The target is a bacterial thioredoxin-like fold domain-containing protein.

Target sequence: MKIEVLGSGCPRCHTLEKNARQAVQLLGLNAEVEHVTNLQHSIKRMQEVRAMSTPALVVDGKLVLQGKVPSATELVQLLASEVATQQG

Starting minibinder: SSPRIRQLVQVIRDLAKEYPRETLRVLEAALRLIESGMSPKEIRRELEKVKGGKFPLAIKLLISFLQELVEKLFEELREAVKRSIEEVKEYIAQ

Structure prediction before any mutation:
Amino acid sequence: MKIEVLGSGCPRCHTLEKNARQAVQLLGLNAEVEHVTNLQHSIKRMQEVRAMSTPALVVDGKLVLQGKVPSATELVQLLASEVATQQG
Amino acid sequence: SSPRIRQLVQVIRDLAKEYPRETLRVLEAALRLIESGMSPKEIRRELEKVKGGKFPLAIKLLISFLQELVEKLFEELREAVKRSIEEVKEYIAQ
Repeated sequence: MKIEVLGSGCPRCHTLEKNARQAVQLLGLNAEVEHVTNLQHSIKRMQEVRAMSTPALVVDGKLVLQGKVPSATELVQLLASEVATQQG
Repeated sequence: SSPRIRQLVQVIRDLAKEYPRETLRVLEAALRLIESGMSPKEIRRELEKVKGGKFPLAIKLLISFLQELVEKLFEELREAVKRSIEEVKEYIAQ
């Protein structure tokens, strides 16, 4: 599982990354969390997934949230739902 | 020059092709702030007000990049913005 945090590298983006890493740990997911800090790459990725707000969270190429910084607890619920959908 | 400044210049070139007027507007606003005598922190705060305007997402991302660089690479940013303004104006004039 690949999780991308997209945006400008602002404090909200770093908070989303932190909360996502905590949620991955709480769920025991085998997931790699990457905060995309290269601006050319981040802009390109946001355009590719049709994200219109920062920060954005992308799970295995799918935009799952944008413009929000949910708590680690809220992200646990969101990521668990994404895993269940992908599995079947 | 710094890798981040080179990234900025390339981002500006790409955005000018799609949003030439918005790109120019942002660069000119940024240069006015950079040359105002304000501190980097004050410039960053004023750029947040600019980002509150009605812009495409990509242009708001450019403003965020400018905010990061104004505190870290001020002199290189000033020169890059000046050169980029001239380049975008030439592109529009074509």

All structures and binding outcomes here were computed, not measured.

## Variant 1: E68D

E68D gave much higher predicted affinity than the starting design and became the current lead. On binder helix 4, Glu68 had only grazed the target's Ser8, whereas Asp68 hydrogen-bonded to target Ser8 and Thr54 and rested against Ser8 and Cys10. The shorter side chain probably placed its carboxylate better between the two loop hydroxyls. Other contacts appeared too, including a hydrogen bond from binder Ser64 to the backbone of target Met52.

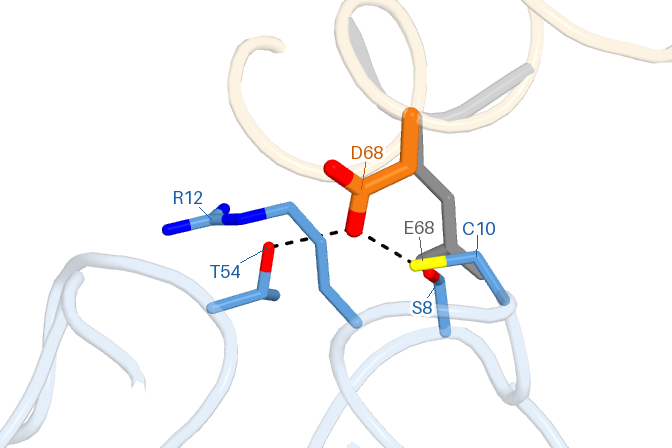
E68D, with the old binder laid onto the new pose, showing the old side chain in gray, the new one in orange, and target Ser8, Cys10, Arg12 and Thr54 in blue. Throughout, dashed lines are the polar contacts of just the one model drawn; a bond that most other predictions lack is treated as absent in the text.

## Variant 2: L61K

L61K was predicted to be strongly deleterious. Leu61 on binder helix 4 had nestled among target Ile43, Met46, Gln47 and Met52, and with lysine no reliable complex emerged. Burying a charge in this largely hydrophobic patch was the likely cost.

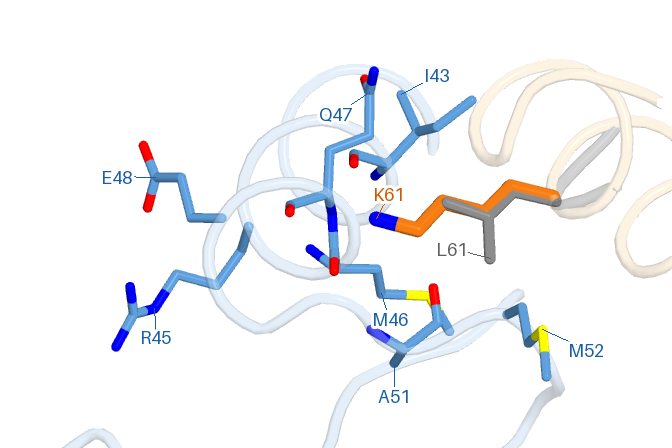
L61K laid onto the earlier pose, near target Ile43, Met46, Gln47 and Met52.

## Variant 3: F65L

F65L scored far below the current lead. The binder's Phe65, also on helix 4, had spanned target Gly7, Ser8, Leu39, Ile43, Met46 and Thr54, while the leucine variant could not be placed with confidence. Leucine is hydrophobic too, so its shorter reach or branched shape may have been the problem.

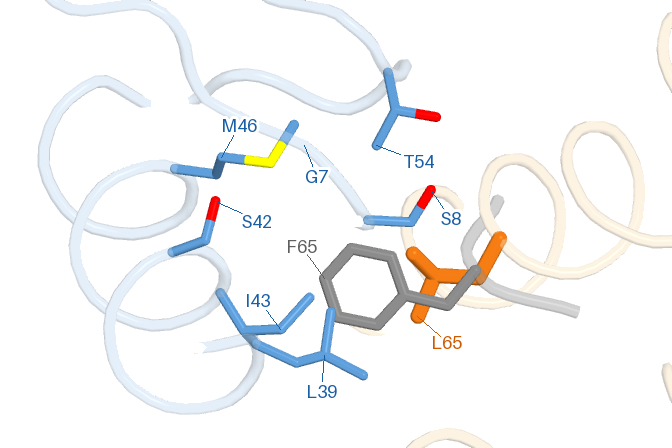
F65L among target Ser8, Leu39, Ile43, Met46 and Thr54.

## Variant 4: Q7S/K60Y

Predicted binding was much weaker with Q7S/K60Y. On binder helix 1, Ser7 kept glutamine's hydrogen bond to the backbone of target Leu39 but lost its packing against Asn38 and Leu39. On helix 4, Tyr60 touched target Met52 as lysine had, and binder Leu61 lost contact with target Gln47. Reduced packing may explain the drop, but neither mutation was tested alone.

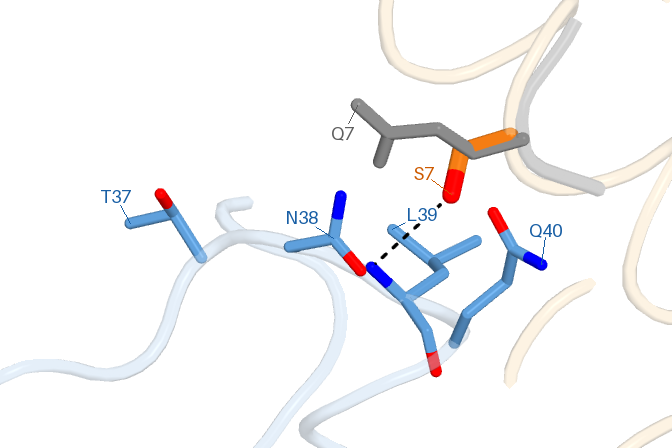
Q7S beside target Asn38, Leu39 and Gln40.

## Variant 5: Q7H

Q7H was computed to be unfavorable. Histidine preserved the packing against target Asn38 and Leu39 but not the backbone hydrogen bond, suggesting that glutamine's flexible amide suited this spot better. Elsewhere, binder Asp14 gained a hydrogen bond to target Gln40, while binder Leu57 lost touch with target Arg50.

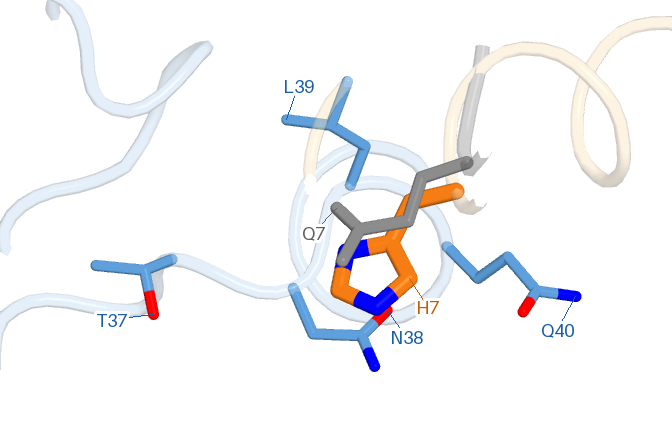
Q7H next to target Asn38, Leu39 and Gln40.

## Variant 6: V11A

With V11A, predicted affinity was far lower. Val11 on binder helix 1 had sat against target Leu39, Gln40 and Ile43, and the alanine variant had no dependable binding mode. A lone methyl group was probably too small to fill that space.

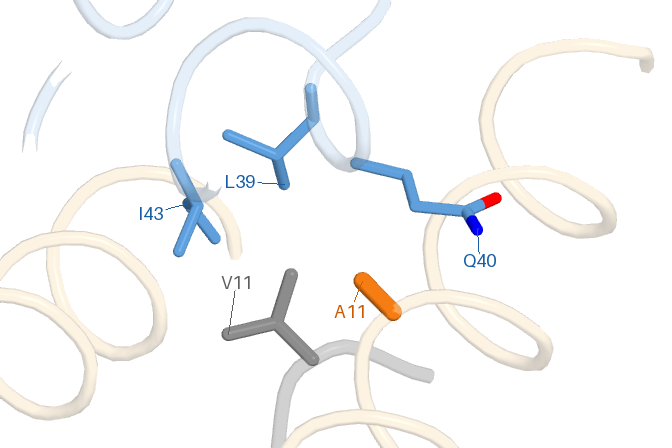
V11A facing target Leu39, Gln40 and Ile43.

## Variant 7: Q7T

Q7T scored far below the current lead. The modelled complex was too uncertain to show what replaced the contacts of binder Gln7 with target Asn38 and Leu39. Threonine is short, β-branched and less comfortable in a helix, any of which could have contributed.

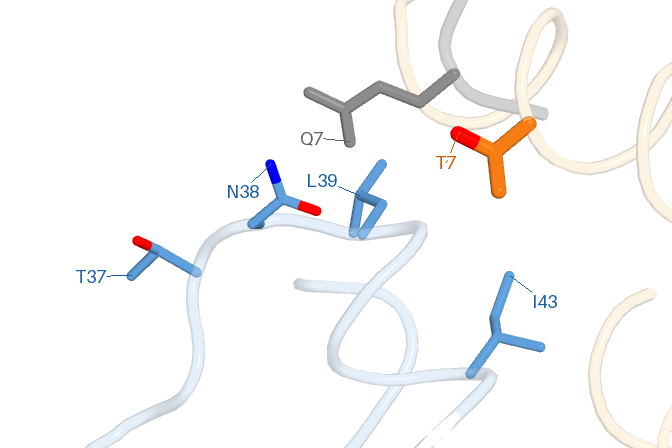
Q7T near target Thr37, Asn38 and Leu39.

## Variant 8: A58F

A58F was computed to be highly unfavorable. Ala58 on binder helix 4 had just brushed target Ile43 and Gln47, and phenylalanine left no convincing bound arrangement. The gap beside the target helix was probably too narrow for a ring.

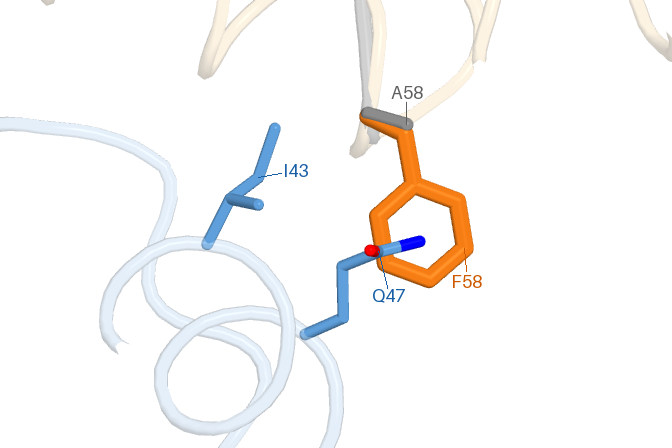
A58F laid onto the earlier pose, beside target Ile43 and Gln47.

## Variant 9: K72E

K72E was predicted to be beneficial and joined E68D in the current lead. Lys72 on binder helix 4 had leaned on target Pro11. Glu72 only skimmed target Cys10 and Pro11, and binder Phe65 lost its contact with target Met46, so packing did not explain the gain. A negative charge may have better suited a region containing target Arg12, although Glu72 made no salt bridge.

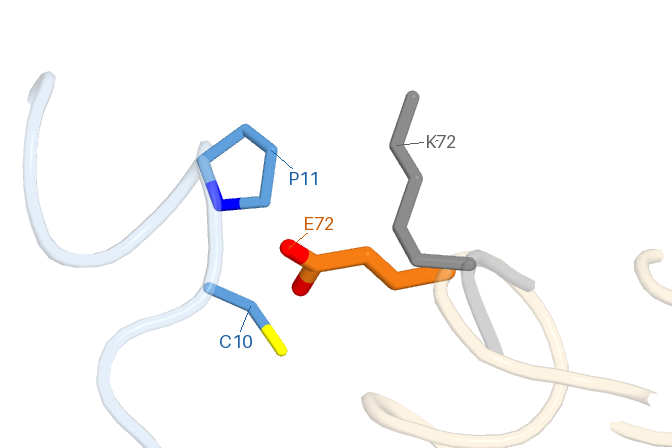
K72E beside target Cys10 and Pro11.

## Variant 10: Q10E/L61I

Q10E/L61I made predicted binding stronger, and both mutations were carried forward. Glu10 on binder helix 1 lay against target Gln40 as glutamine had, and Ile61 retained leucine's contacts with target Ile43, Met46, Gln47 and Met52.

The new contacts were elsewhere: binder Leu15 met target Ile43, binder Lys60 met target Met52, and binder Ser64 hydrogen-bonded to the backbone of target Thr54. The helices may have settled more snugly, though the effect could not be assigned to either mutation.

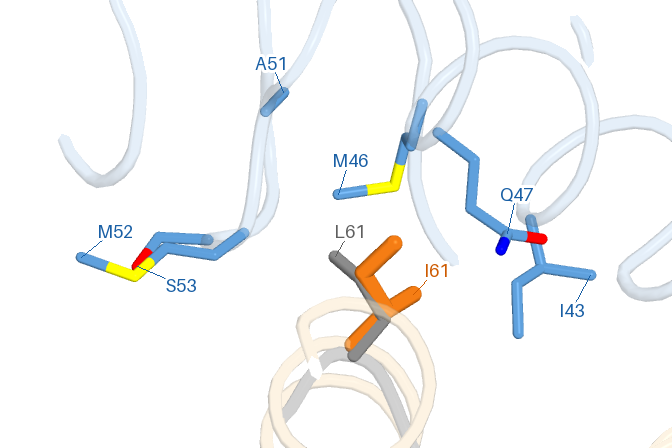
L61I among target Ile43, Met46, Gln47 and Met52.

## Variant 11: L8W/L15M

Predicted affinity was lower for L8W/L15M. On binder helix 1, Leu8 had packed against target Leu39 and Leu15 against target Ile43, but their replacements made only glancing contact. Neighboring interactions shifted as well: binder Arg4 lost target Leu39, and target Gln40 traded packing with binder Glu10 for a hydrogen bond with binder Asp14. The leucine pair apparently fitted the target helix better.

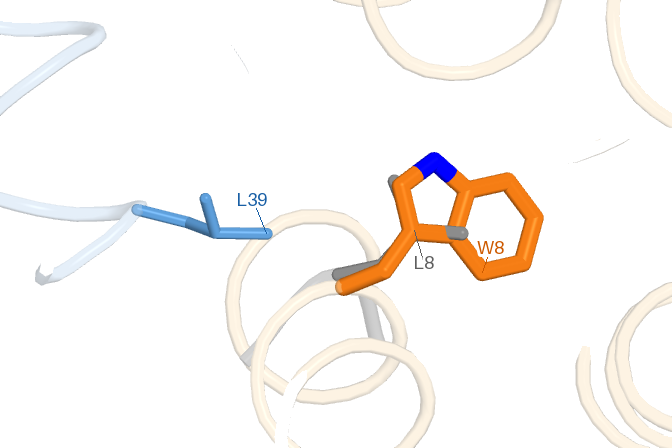
L8W next to target Leu39.

## Variant 12: S64L/F65Y

S64L/F65Y was predicted to be deleterious. On binder helix 4, Leu64 touched target Ser53 but gave up serine's hydrogen bonds to Thr54. Tyr65 hydrogen-bonded to the backbone of target Leu39 and Ile43 while losing the ring's contacts with Met46 and Thr54. Binder Arg4 and Leu8 also lost contacts. Either removing the serine hydroxyl or adding a hydroxyl to a hydrophobic site could have been responsible.

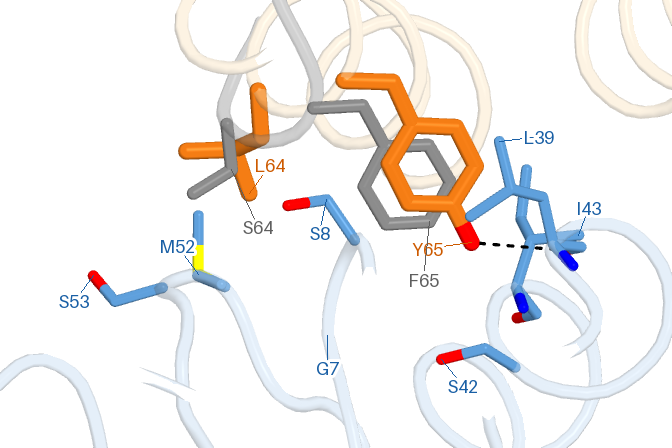
S64L and F65Y near target Ser8, Leu39, Ile43 and Ser53.

## Variant 13: L57Q/D68S

L57Q/D68S scored below the current lead. Gln57 on binder helix 4 kept leucine's contacts with target Gln47, Arg50 and Met52 and added hydrogen bonds to the backbone of Met46 and Ala51. Binder Ser68 still hydrogen-bonded to target Ser8 and Thr54, but lacked the Ser8 packing and the salt bridge to target Arg12 that Asp68 made in the current lead. Losing the charge was a plausible cause, though the two mutations were not separated.

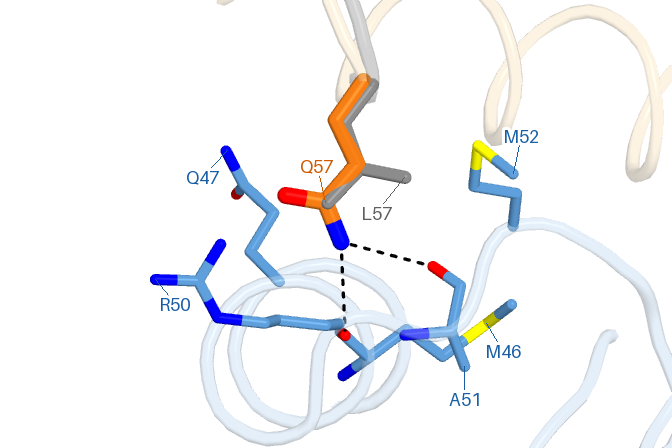
L57Q among target Met46, Gln47, Arg50, Ala51 and Met52.

## Variant 14: K51R

K51R was predicted to be neutral and was not kept. Lys51 on binder helix 3 had hydrogen-bonded to target Ser53. Arginine did the same and also reached the backbone of target Met52, an extra bond that may only have offset the cost of displacing water.

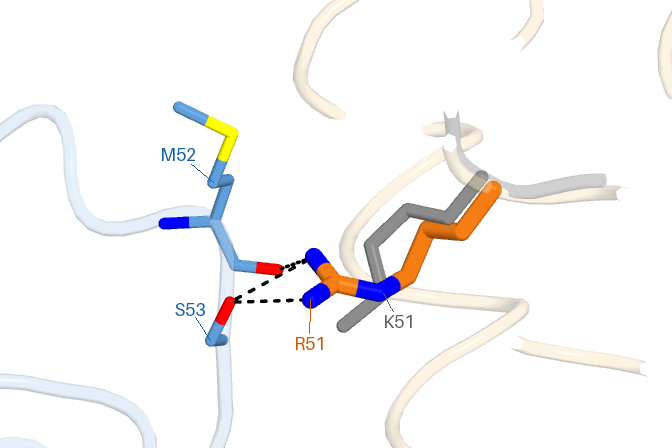
K51R beside target Met52 and Ser53.

## Variant 15: K51S

K51S left predicted affinity about the same, so lysine stayed. Binder Ser51 lost the hydrogen bond to target Ser53 and found no lasting partner, while binder Arg44 came against target Arg12. Together with K51R, this suggested that position 51 contributed little.

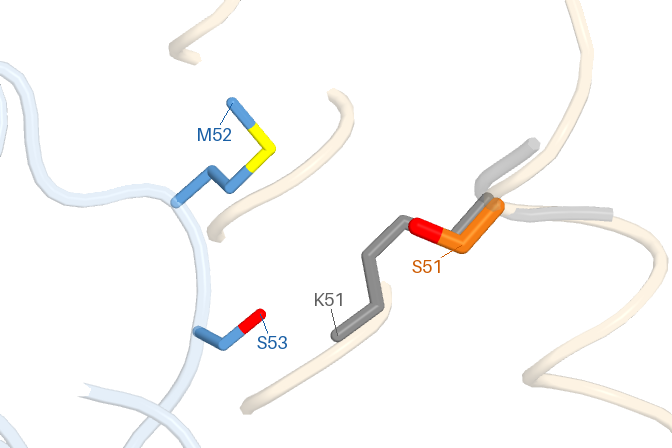
K51S with target Met52 and Ser53.

## Variant 16: F65M

F65M scored about level with the current lead and was not carried forward. Binder Met65 held onto target Leu39 and Ile43 but not Ser8, Met46 or Thr54, and binder Ser64 gained contact with target Ser53. An aromatic ring therefore seemed dispensable. Flexible, unbranched methionine may have fitted where leucine could not, although F65L had been tested in an earlier lead.

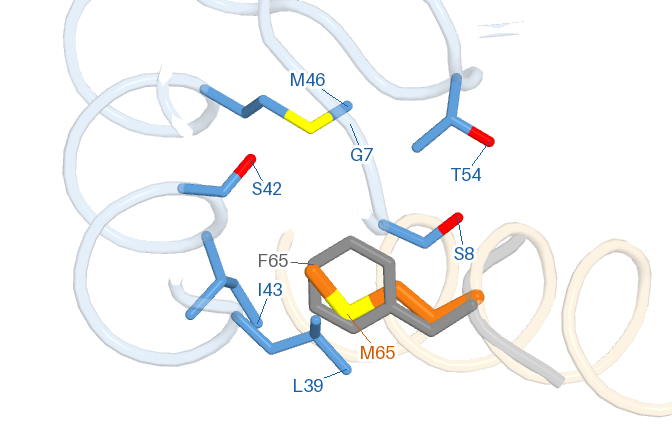
F65M among target Ser8, Leu39, Ile43, Met46 and Thr54.

## The final design

The best design overall was variant 10, carrying Q10E/L61I/D68 in place of Glu68/K72E, or in short Q10E/L61I/E68D/K72E. Its predicted binding was much stronger than that of the starting design, and its interface was modelled with confidence.

Final sequence: SSPRIRQLVEVIRDLAKEYPRETLRVLEAALRLIESGMSPKEIRRELEKVKGGKFPLAIKILISFLQDLVEELFEELREAVKRSIEEVKEYIAQ

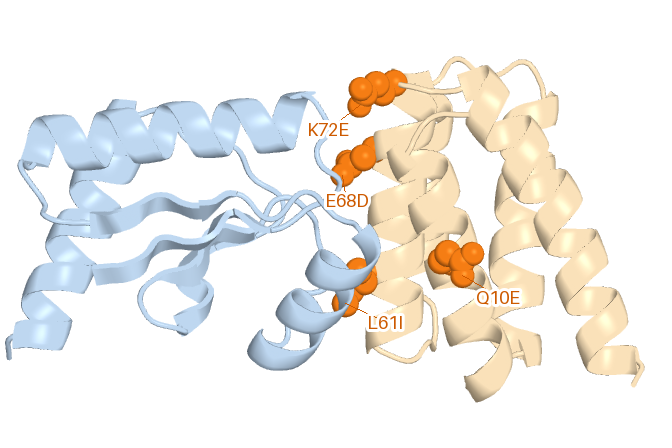
The whole final complex, with the target in pale blue, the binder in pale orange and the side chains that differ from the start as orange spheres.

## What this target wants

The predictions favor hydrophobic coverage of target Leu39, Ile43, Met46 and Met52 by binder helices 1 and 4. On the binder, that means valine at 11, isoleucine or leucine at 61, phenylalanine or methionine at 65, and probably leucines at 8 and 15.

Around that core, they favor polar side chains with the right reach. Binder Asp68 is the clearest case, engaging target Ser8, Thr54 and Arg12. Binder Gln7 combines packing with a backbone hydrogen bond, Ser64 appears well matched to target Thr54, and glutamate is preferred to lysine at binder position 72. Position 51 tolerates change.

The binder substitutions to avoid, according to the predictions, are lysine at 61, a bulky ring at 58, alanine at 11, leucine at 65, and histidine or threonine at 7. Extra hydrogen bonds did not reliably raise predicted affinity, so they should be weighed against whatever contacts are lost.